Interviewer: Which surface of the target does this binder cover?

Designer: A largely helical patch on a bacterial NifU-related protein, where the N-terminal helix and a later helical stretch mix hydrophobic side chains with acidic ones. The structures and binding effects are all computed and would need experiments to confirm them.

Interviewer: The target sequence is: MIDDLRELYQEVILDHGKNPRNFRHPDDANREAKGENPMCGDRFMVYLTLKDGVVDDVAFQGRGCAISTASASMMTELVHGKTAEEAETLFHAFHELCTQDEPDIPEGVDDETMEKLMVMSGVRQFPVRVKCATLAWHAMNAALHGEATASSDQY

The starting nanobody, numbered sequentially rather than by an antibody scheme, is: QVQLQESGGGLVQAGGSLRLSCAASGNISGIAPMGWYRQAPGKEREFVASILWSGYTAYADSVKGRFTISRDNAKNTVYLQMNSLKPEDTAVYYCAVYKPRRYIPFDYTIYWGQGTQVTVSS

Predicted structure:
Amino acid sequence: MIDDLRELYQEVILDHGKNPRNFRHPDDANREAKGENPMCGDRFMVYLTLKDGVVDDVAFQGRGCAISTASASMMTELVHGKTAEEAETLFHAFHELCTQDEPDIPEGVDDETMEKLMVMSGVRQFPVRVKCATLAWHAMNAALHGEATASSDQY
Amino acid sequence: QVQLQESGGGLVQAGGSLRLSCAASGNISGIAPMGWYRQAPGKEREFVASILWSGYTAYADSVKGRFTISRDNAKNTVYLQMNSLKPEDTAVYYCAVYKPRRYIPFDYTIYWGQGTQVTVSS
Repeated sequence: MIDDLRELYQEVILDHGKNPRNFRHPDDANREAKGENPMCGDRFMVYLTLKDGVVDDVAFQGRGCAISTASASMMTELVHGKTAEEAETLFHAFHELCTQDEPDIPEGVDDETMEKLMVMSGVRQFPVRVKCATLAWHAMNAALHGEATASSDQY
Repeated sequence: QVQLQESGGGLVQAGGSLRLSCAASGNISGIAPMGWYRQAPGKEREFVASILWSGYTAYADSVKGRFTISRDNAKNTVYLQMNSLKPEDTAVYYCAVYKPRRYIPFDYTIYWGQGTQVTVSS
């Protein structure tokens, strides 16, 4: 029974890992940041186009495991069209889902966003994989604040 | 309280088709994953198919290519289209809804329907 839901989440992760969305270098990005995980060699650049405080475009390039690539792919779909404040709120919500027994999730998160956050948050059972899942989100948050690199969080 | 109302079972000849449906109501999120299980006499309940709100699916190997799960998110209803039915598909089919506790993955309660009988004659 538990394995059935894991198989569903695995299908989503496989799709986004094999066919990552927004895997490109956009011409008009005005924010960018690099995320690196030196323990496993994952590295991504995250590119944002902020217009009037809204994420008008988001993309990424780089190299990583299936989990980090899938998380980056889903992140680009989740933060597109959000305000910078909303995007940062989603990052903190996802970090809560990955790390806390009682996550503090804001109201009003739409169904597609909530589903994707839940799919990736299953990595909390594997502490090494939490860094993989959050790397692109850390880079996205750094880019929002005009920082060139993301720091790894402690777990 | 979660309530599940199944329909569409019946008797069908081998090679035939049936379509099951299950409407969910009560205290569940519209994004709750949904699925179908079955139980033949004297056997354990087994997974058949499941579906996310976004349309991603998983199937048991024994039904891949013959069964299709789908959902209507507006009606909170899940369907199972069963084609090329075999006598081995004879079972009580149960609708399932997965309700996670406080957005914690894999810490969930499964809510079950009462079941609908599918009988496939040879």

Each design swaps binder residues in the reference, the best design so far. Ala58 in CDR2 rests against target Glu7 and Leu8. Does Ala58→Leu outperform the start?

Designer: Yes, it is predicted to, and it becomes the reference. Leucine keeps both contacts and reaches target Asp4, probably filling space that alanine leaves open.

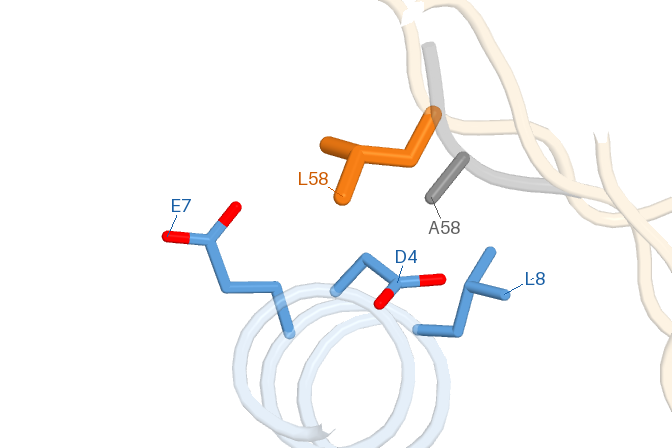
Ala58→Leu beside target Asp4, Glu7 and Leu8, with the old side chain gray, the new one orange and target residues blue. The close-ups each come from a single predicted structure, whose polar contacts are dashed; some don't hold up in repeat predictions, and the text doesn't count them.

Interviewer: Tyr103 in CDR3 touches target Leu97, Met114 and Met118 and hydrogen-bonds to Asp111. How does Tyr103→His look?

Designer: Poor; predicted binding deteriorates. Histidine meets target Ile105 and Met114 but loses the other contacts. Its smaller, more polar ring probably suits this hydrophobic patch less well.

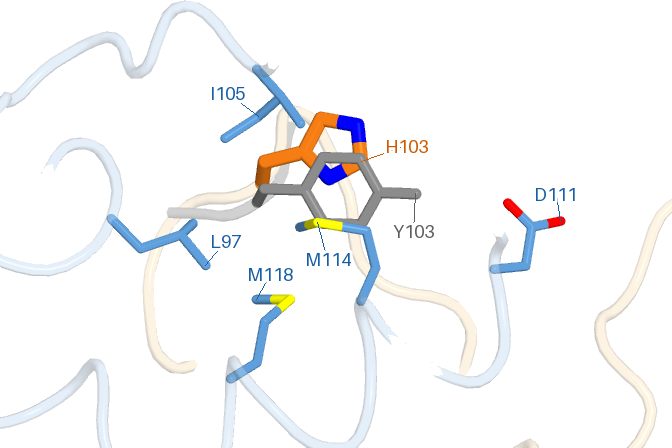
Tyr103→His with target Leu97, Ile105, Asp111, Met114 and Met118.

Interviewer: Pro100 in CDR3 leans on target Glu115. Does Pro100→Gly improve binding?

Designer: Yes, modelled binding improves, and the swap is kept. Glycine makes no lasting target contact, so the benefit may be indirect, perhaps a loop that settles more easily. Binder Leu52 now touches target Glu115.

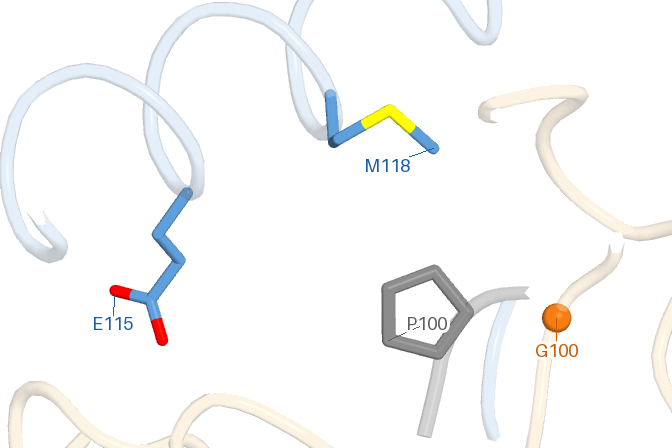
Pro100→Gly near target Glu115 and Met118.

Interviewer: In CDR2, Ile51 grazes target Leu8, while Leu58 contacts target Asp4, Glu7 and Leu8. Does Ile51→Tyr + Leu58→Tyr outperform the reference?

Designer: No, it is predicted to underperform badly. Both positions keep their partners, so the contacts don't explain it. Crowding by either ring is possible.

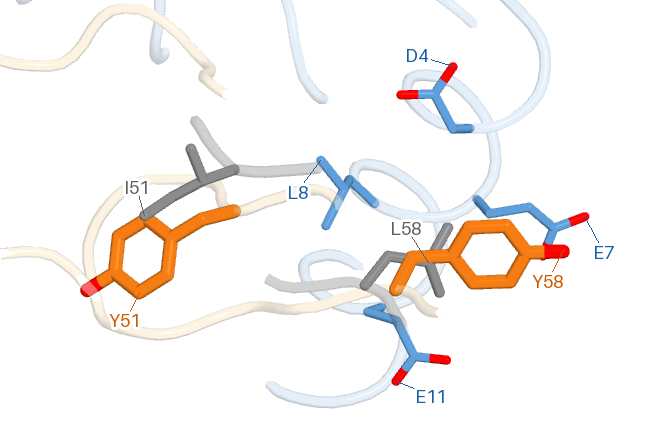
Ile51→Tyr + Leu58→Tyr with target Asp4, Glu7, Leu8 and Glu11.

Interviewer: Tyr103 now sits against target Leu97, Ile105, Met114 and Met118, and CDR3's Tyr108 against target Leu5. How does Tyr103→Lys + Tyr108→His look?

Designer: Poor; computed binding weakens and the binder shifts. His108 retains its contact, but Lys103 only skims target Glu102 and Pro103. Leaving the hydrophobic patch is a plausible cause, though neither swap is isolated.

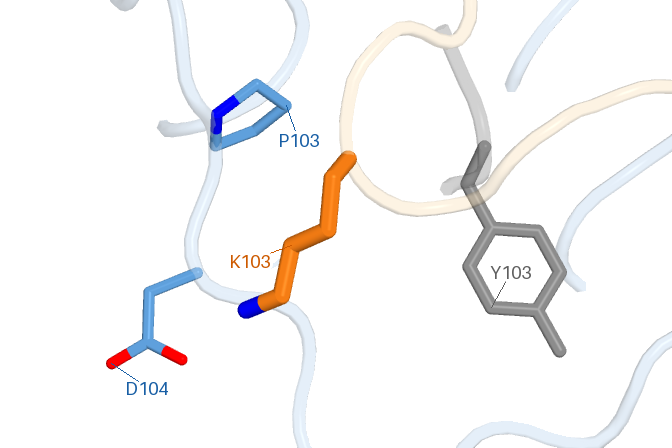
Tyr103→Lys near target Pro103 and Asp104, with the old binder overlaid on the new pose.

Interviewer: Gly30 in CDR1 has no consistent target partner. Does Gly30→Arg improve binding?

Designer: No, predicted binding is on a par, so the reference stands. Arginine forms a salt bridge with target Asp111, but the cost of ordering and desolvating it may cancel the gain.

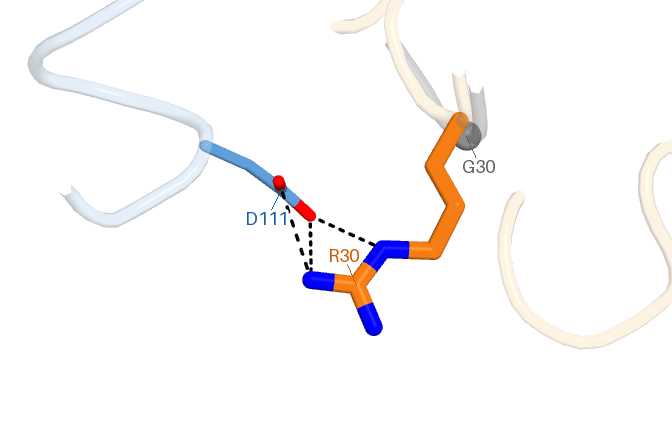
Gly30→Arg with target Asp111.

Interviewer: Leu52 in CDR2 nestles against target Leu8, Tyr9 and Glu115. Does Leu52→Tyr outperform the reference?

Designer: No, it is predicted to bind far worse. Tyrosine gains target Val12 and Val119 but loses Glu115, as does the backbone hydrogen bond from binder Trp53. The larger ring may displace the loop.

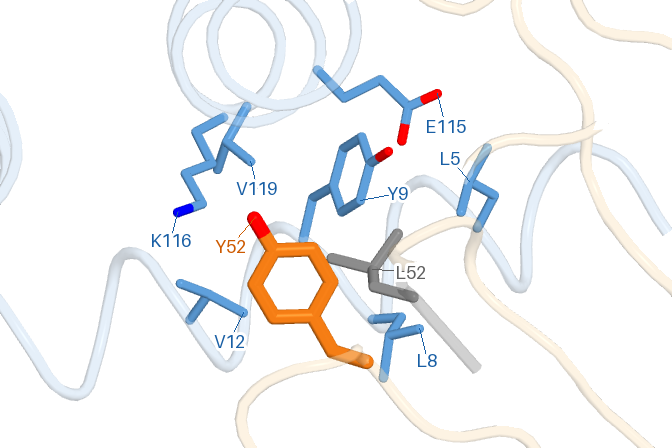
Leu52→Tyr among target Leu8, Tyr9, Val12, Glu115 and Val119.

Interviewer: Besides that backbone bond, Trp53 in CDR2 touches target Asp111 and Glu112. How does Trp53→Tyr look?

Designer: Unremarkable, with modelled binding about unchanged, so tryptophan stays. Tyrosine keeps the Glu112 contact and the backbone bond, suggesting that the larger ring is dispensable.

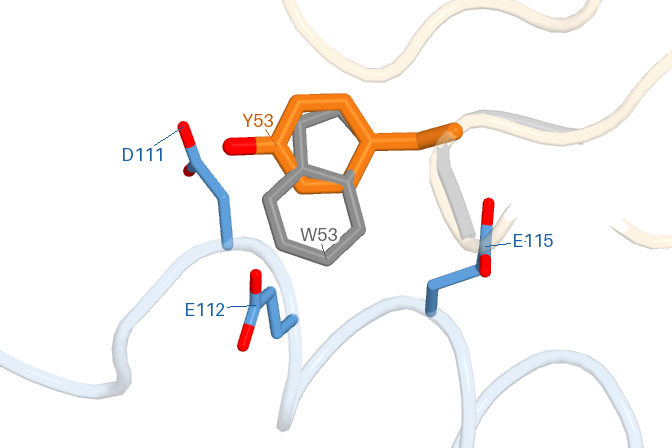
Trp53→Tyr beside target Asp111, Glu112 and Glu115.

Interviewer: Tyr56 in CDR2 lies along target Glu11, Val12 and Asp15, hydrogen-bonding to Asp15, and Tyr108 touches target Leu5. Does Tyr56→Asn + Tyr108→Phe improve binding?

Designer: No, predicted binding declines sharply. Phe108 keeps its contact, while Asn56 keeps the hydrogen bond but packs against only target Val12. Lost ring packing may be responsible, though either swap could contribute.

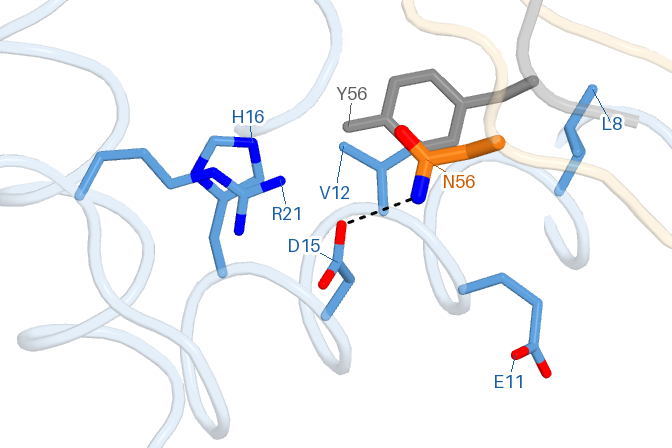
Tyr56→Asn with target Glu11, Val12 and Asp15.

Interviewer: Pro105 in CDR3 fits against target Met118, Gly122 and Arg124. Does Pro105→Asp outperform the reference?

Designer: No, it falls far short in the predictions. Aspartate trades that packing for a salt bridge with target Arg124, which apparently cannot replace proline's compact, rigid ring.

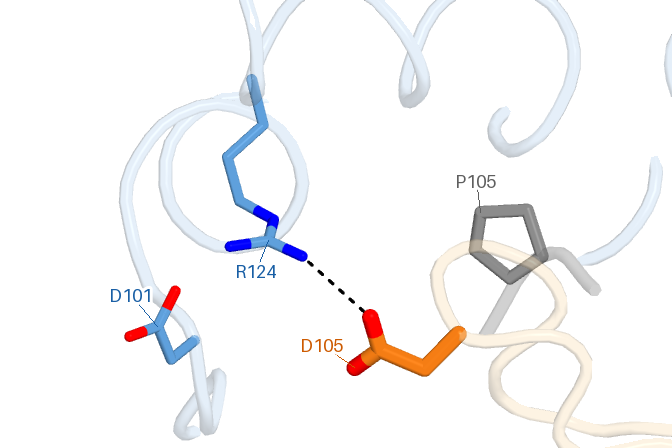
Pro105→Asp near target Asp101 and Arg124, with the old binder overlaid on the new pose.

Interviewer: How does Tyr103→Ser look, removing the ring that covers target Leu97, Ile105, Met114 and Met118?

Designer: Very poor; computed binding drops steeply. The binder shifts and serine finds no stable partner. Like histidine and lysine, it suggests that this position needs a broad hydrophobic surface.

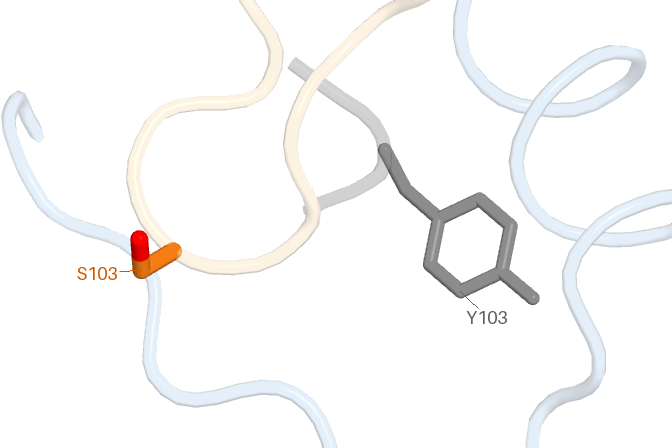
Tyr103→Ser, with the old binder overlaid on the new pose and no target residue near enough to draw.

Interviewer: Trp53 still touches target Asp111 and Glu112, and Tyr108 target Leu5. Does Trp53→Arg + Tyr108→Lys improve binding?

Designer: Yes, predicted binding improves, and both enter the reference. Arg53 forms a salt bridge with target Asp111 and keeps the backbone bond to Glu115, while Lys108 still touches target Leu5. Positive charge plausibly suits this acidic surface, but neither swap can be credited alone.

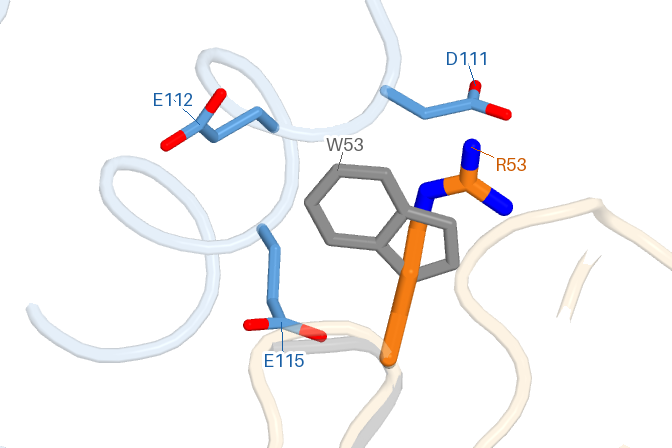
Trp53→Arg beside target Asp111, Glu112 and Glu115.

Interviewer: Ser50 in CDR2 only brushes target Leu8. Does Ser50→Gly outperform the new reference?

Designer: No, modelled binding is far weaker. Glycine grazes target Leu5 and Leu8, while binder Tyr37 and Leu58 lose their hold on target Asp4. Serine may support its neighbours, since its own contact explains little.

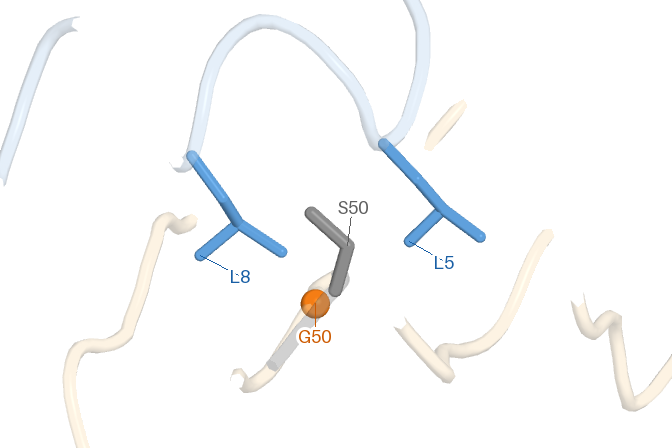
Ser50→Gly near target Leu5 and Leu8.

Interviewer: How does Tyr56→Pro look, where tyrosine spans target Glu11, Val12 and Asp15?

Designer: Very poor; predicted binding deteriorates greatly. Proline touches only Val12 and loses the hydrogen bond to Asp15. It probably lacks the reach, and may also strain the backbone.

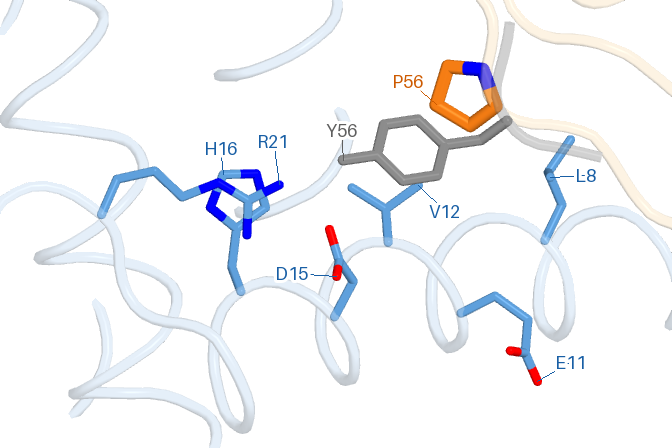
Tyr56→Pro with target Glu11, Val12 and Asp15.

Interviewer: Ile104 in CDR3 rests on target Pro103. Does Ile104→Pro improve binding?

Designer: No, computed binding declines. Proline only skims target Leu5, Met118 and Ser121, and binder Tyr103 loses target Leu97 and Ile105. The swap probably reshapes the loop.

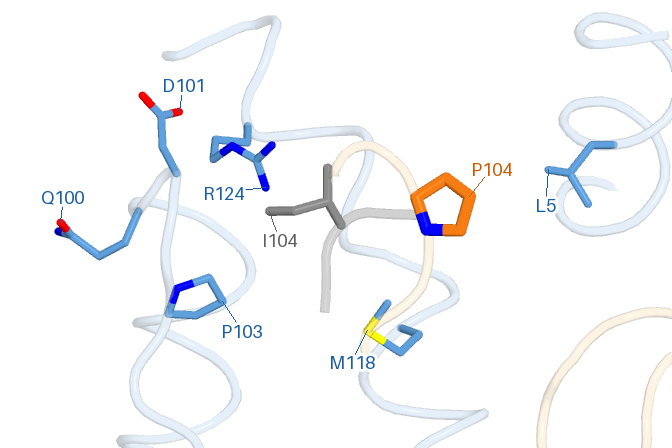
Ile104→Pro near target Leu5, Pro103 and Met118.

Interviewer: Phe106 in CDR3 sits among target Ile2, Leu5, Arg6, Tyr9 and Gly122. Does Phe106→Gly outperform the reference?

Designer: No, it is predicted to underperform. Glycine holds none of those contacts, presumably leaving a gap where the ring links both helical regions.

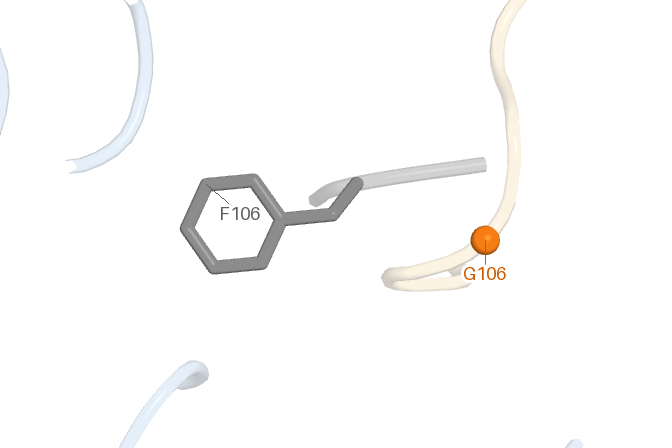
Phe106→Gly, with the old binder overlaid on the new pose and no target residue near enough to draw.

Interviewer: Leu52 still contacts target Leu8, Tyr9 and Glu115. How does Leu52→Tyr look with binder Arg53 next door?

Designer: Very poor again for predicted binding. No reliable placement emerges, so there are no contacts to interpret, though excess bulk remains plausible.

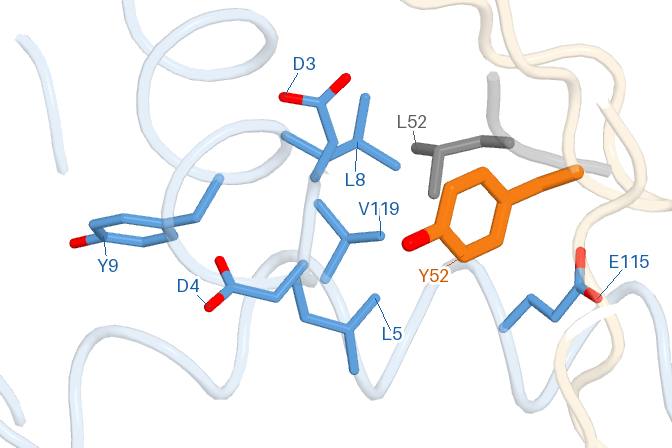
Leu52→Tyr with target Leu5, Leu8, Tyr9, Glu115 and Val119.

Interviewer: Which design is best overall?

Designer: The one carrying Trp53→Arg + Ala58→Leu + Pro100→Gly + Tyr108→Lys, predicted to bind far better than the start, with a confidently modelled interface. Its sequence is: QVQLQESGGGLVQAGGSLRLSCAASGNISGIAPMGWYRQAPGKEREFVASILRSGYTLYADSVKGRFTISRDNAKNTVYLQMNSLKPEDTAVYYCAVYKGRRYIPFDKTIYWGQGTQVTVSS

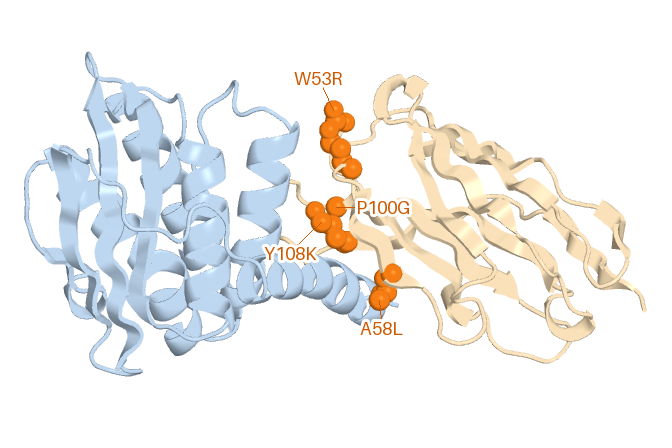
The final complex, with the target pale blue, the binder pale orange and changed side chains as orange spheres.

Interviewer: What does this target want from a binder?

Designer: The predictions favor well-fitted hydrophobic packing. Along the target's N-terminal helix, that means medium-sized binder Leu52 and Leu58, Tyr56 for reach and a hydrogen bond, and aromatic Phe106. Against the later helical region, it means the binder's broad Tyr103 ring and compact Pro105. Binder Ser50, Gly100 and Ile104 seem to support that fit, and the positively charged Arg53 and Lys108 are favored as a pair.

The predictions argue against tyrosine at binder position 52 or at 51 and 58 together, shrinking the rings at 56, 103 or 106, glycine at 50 and proline at 104. A new salt bridge alone is no assurance of better predicted binding, especially when it costs packing.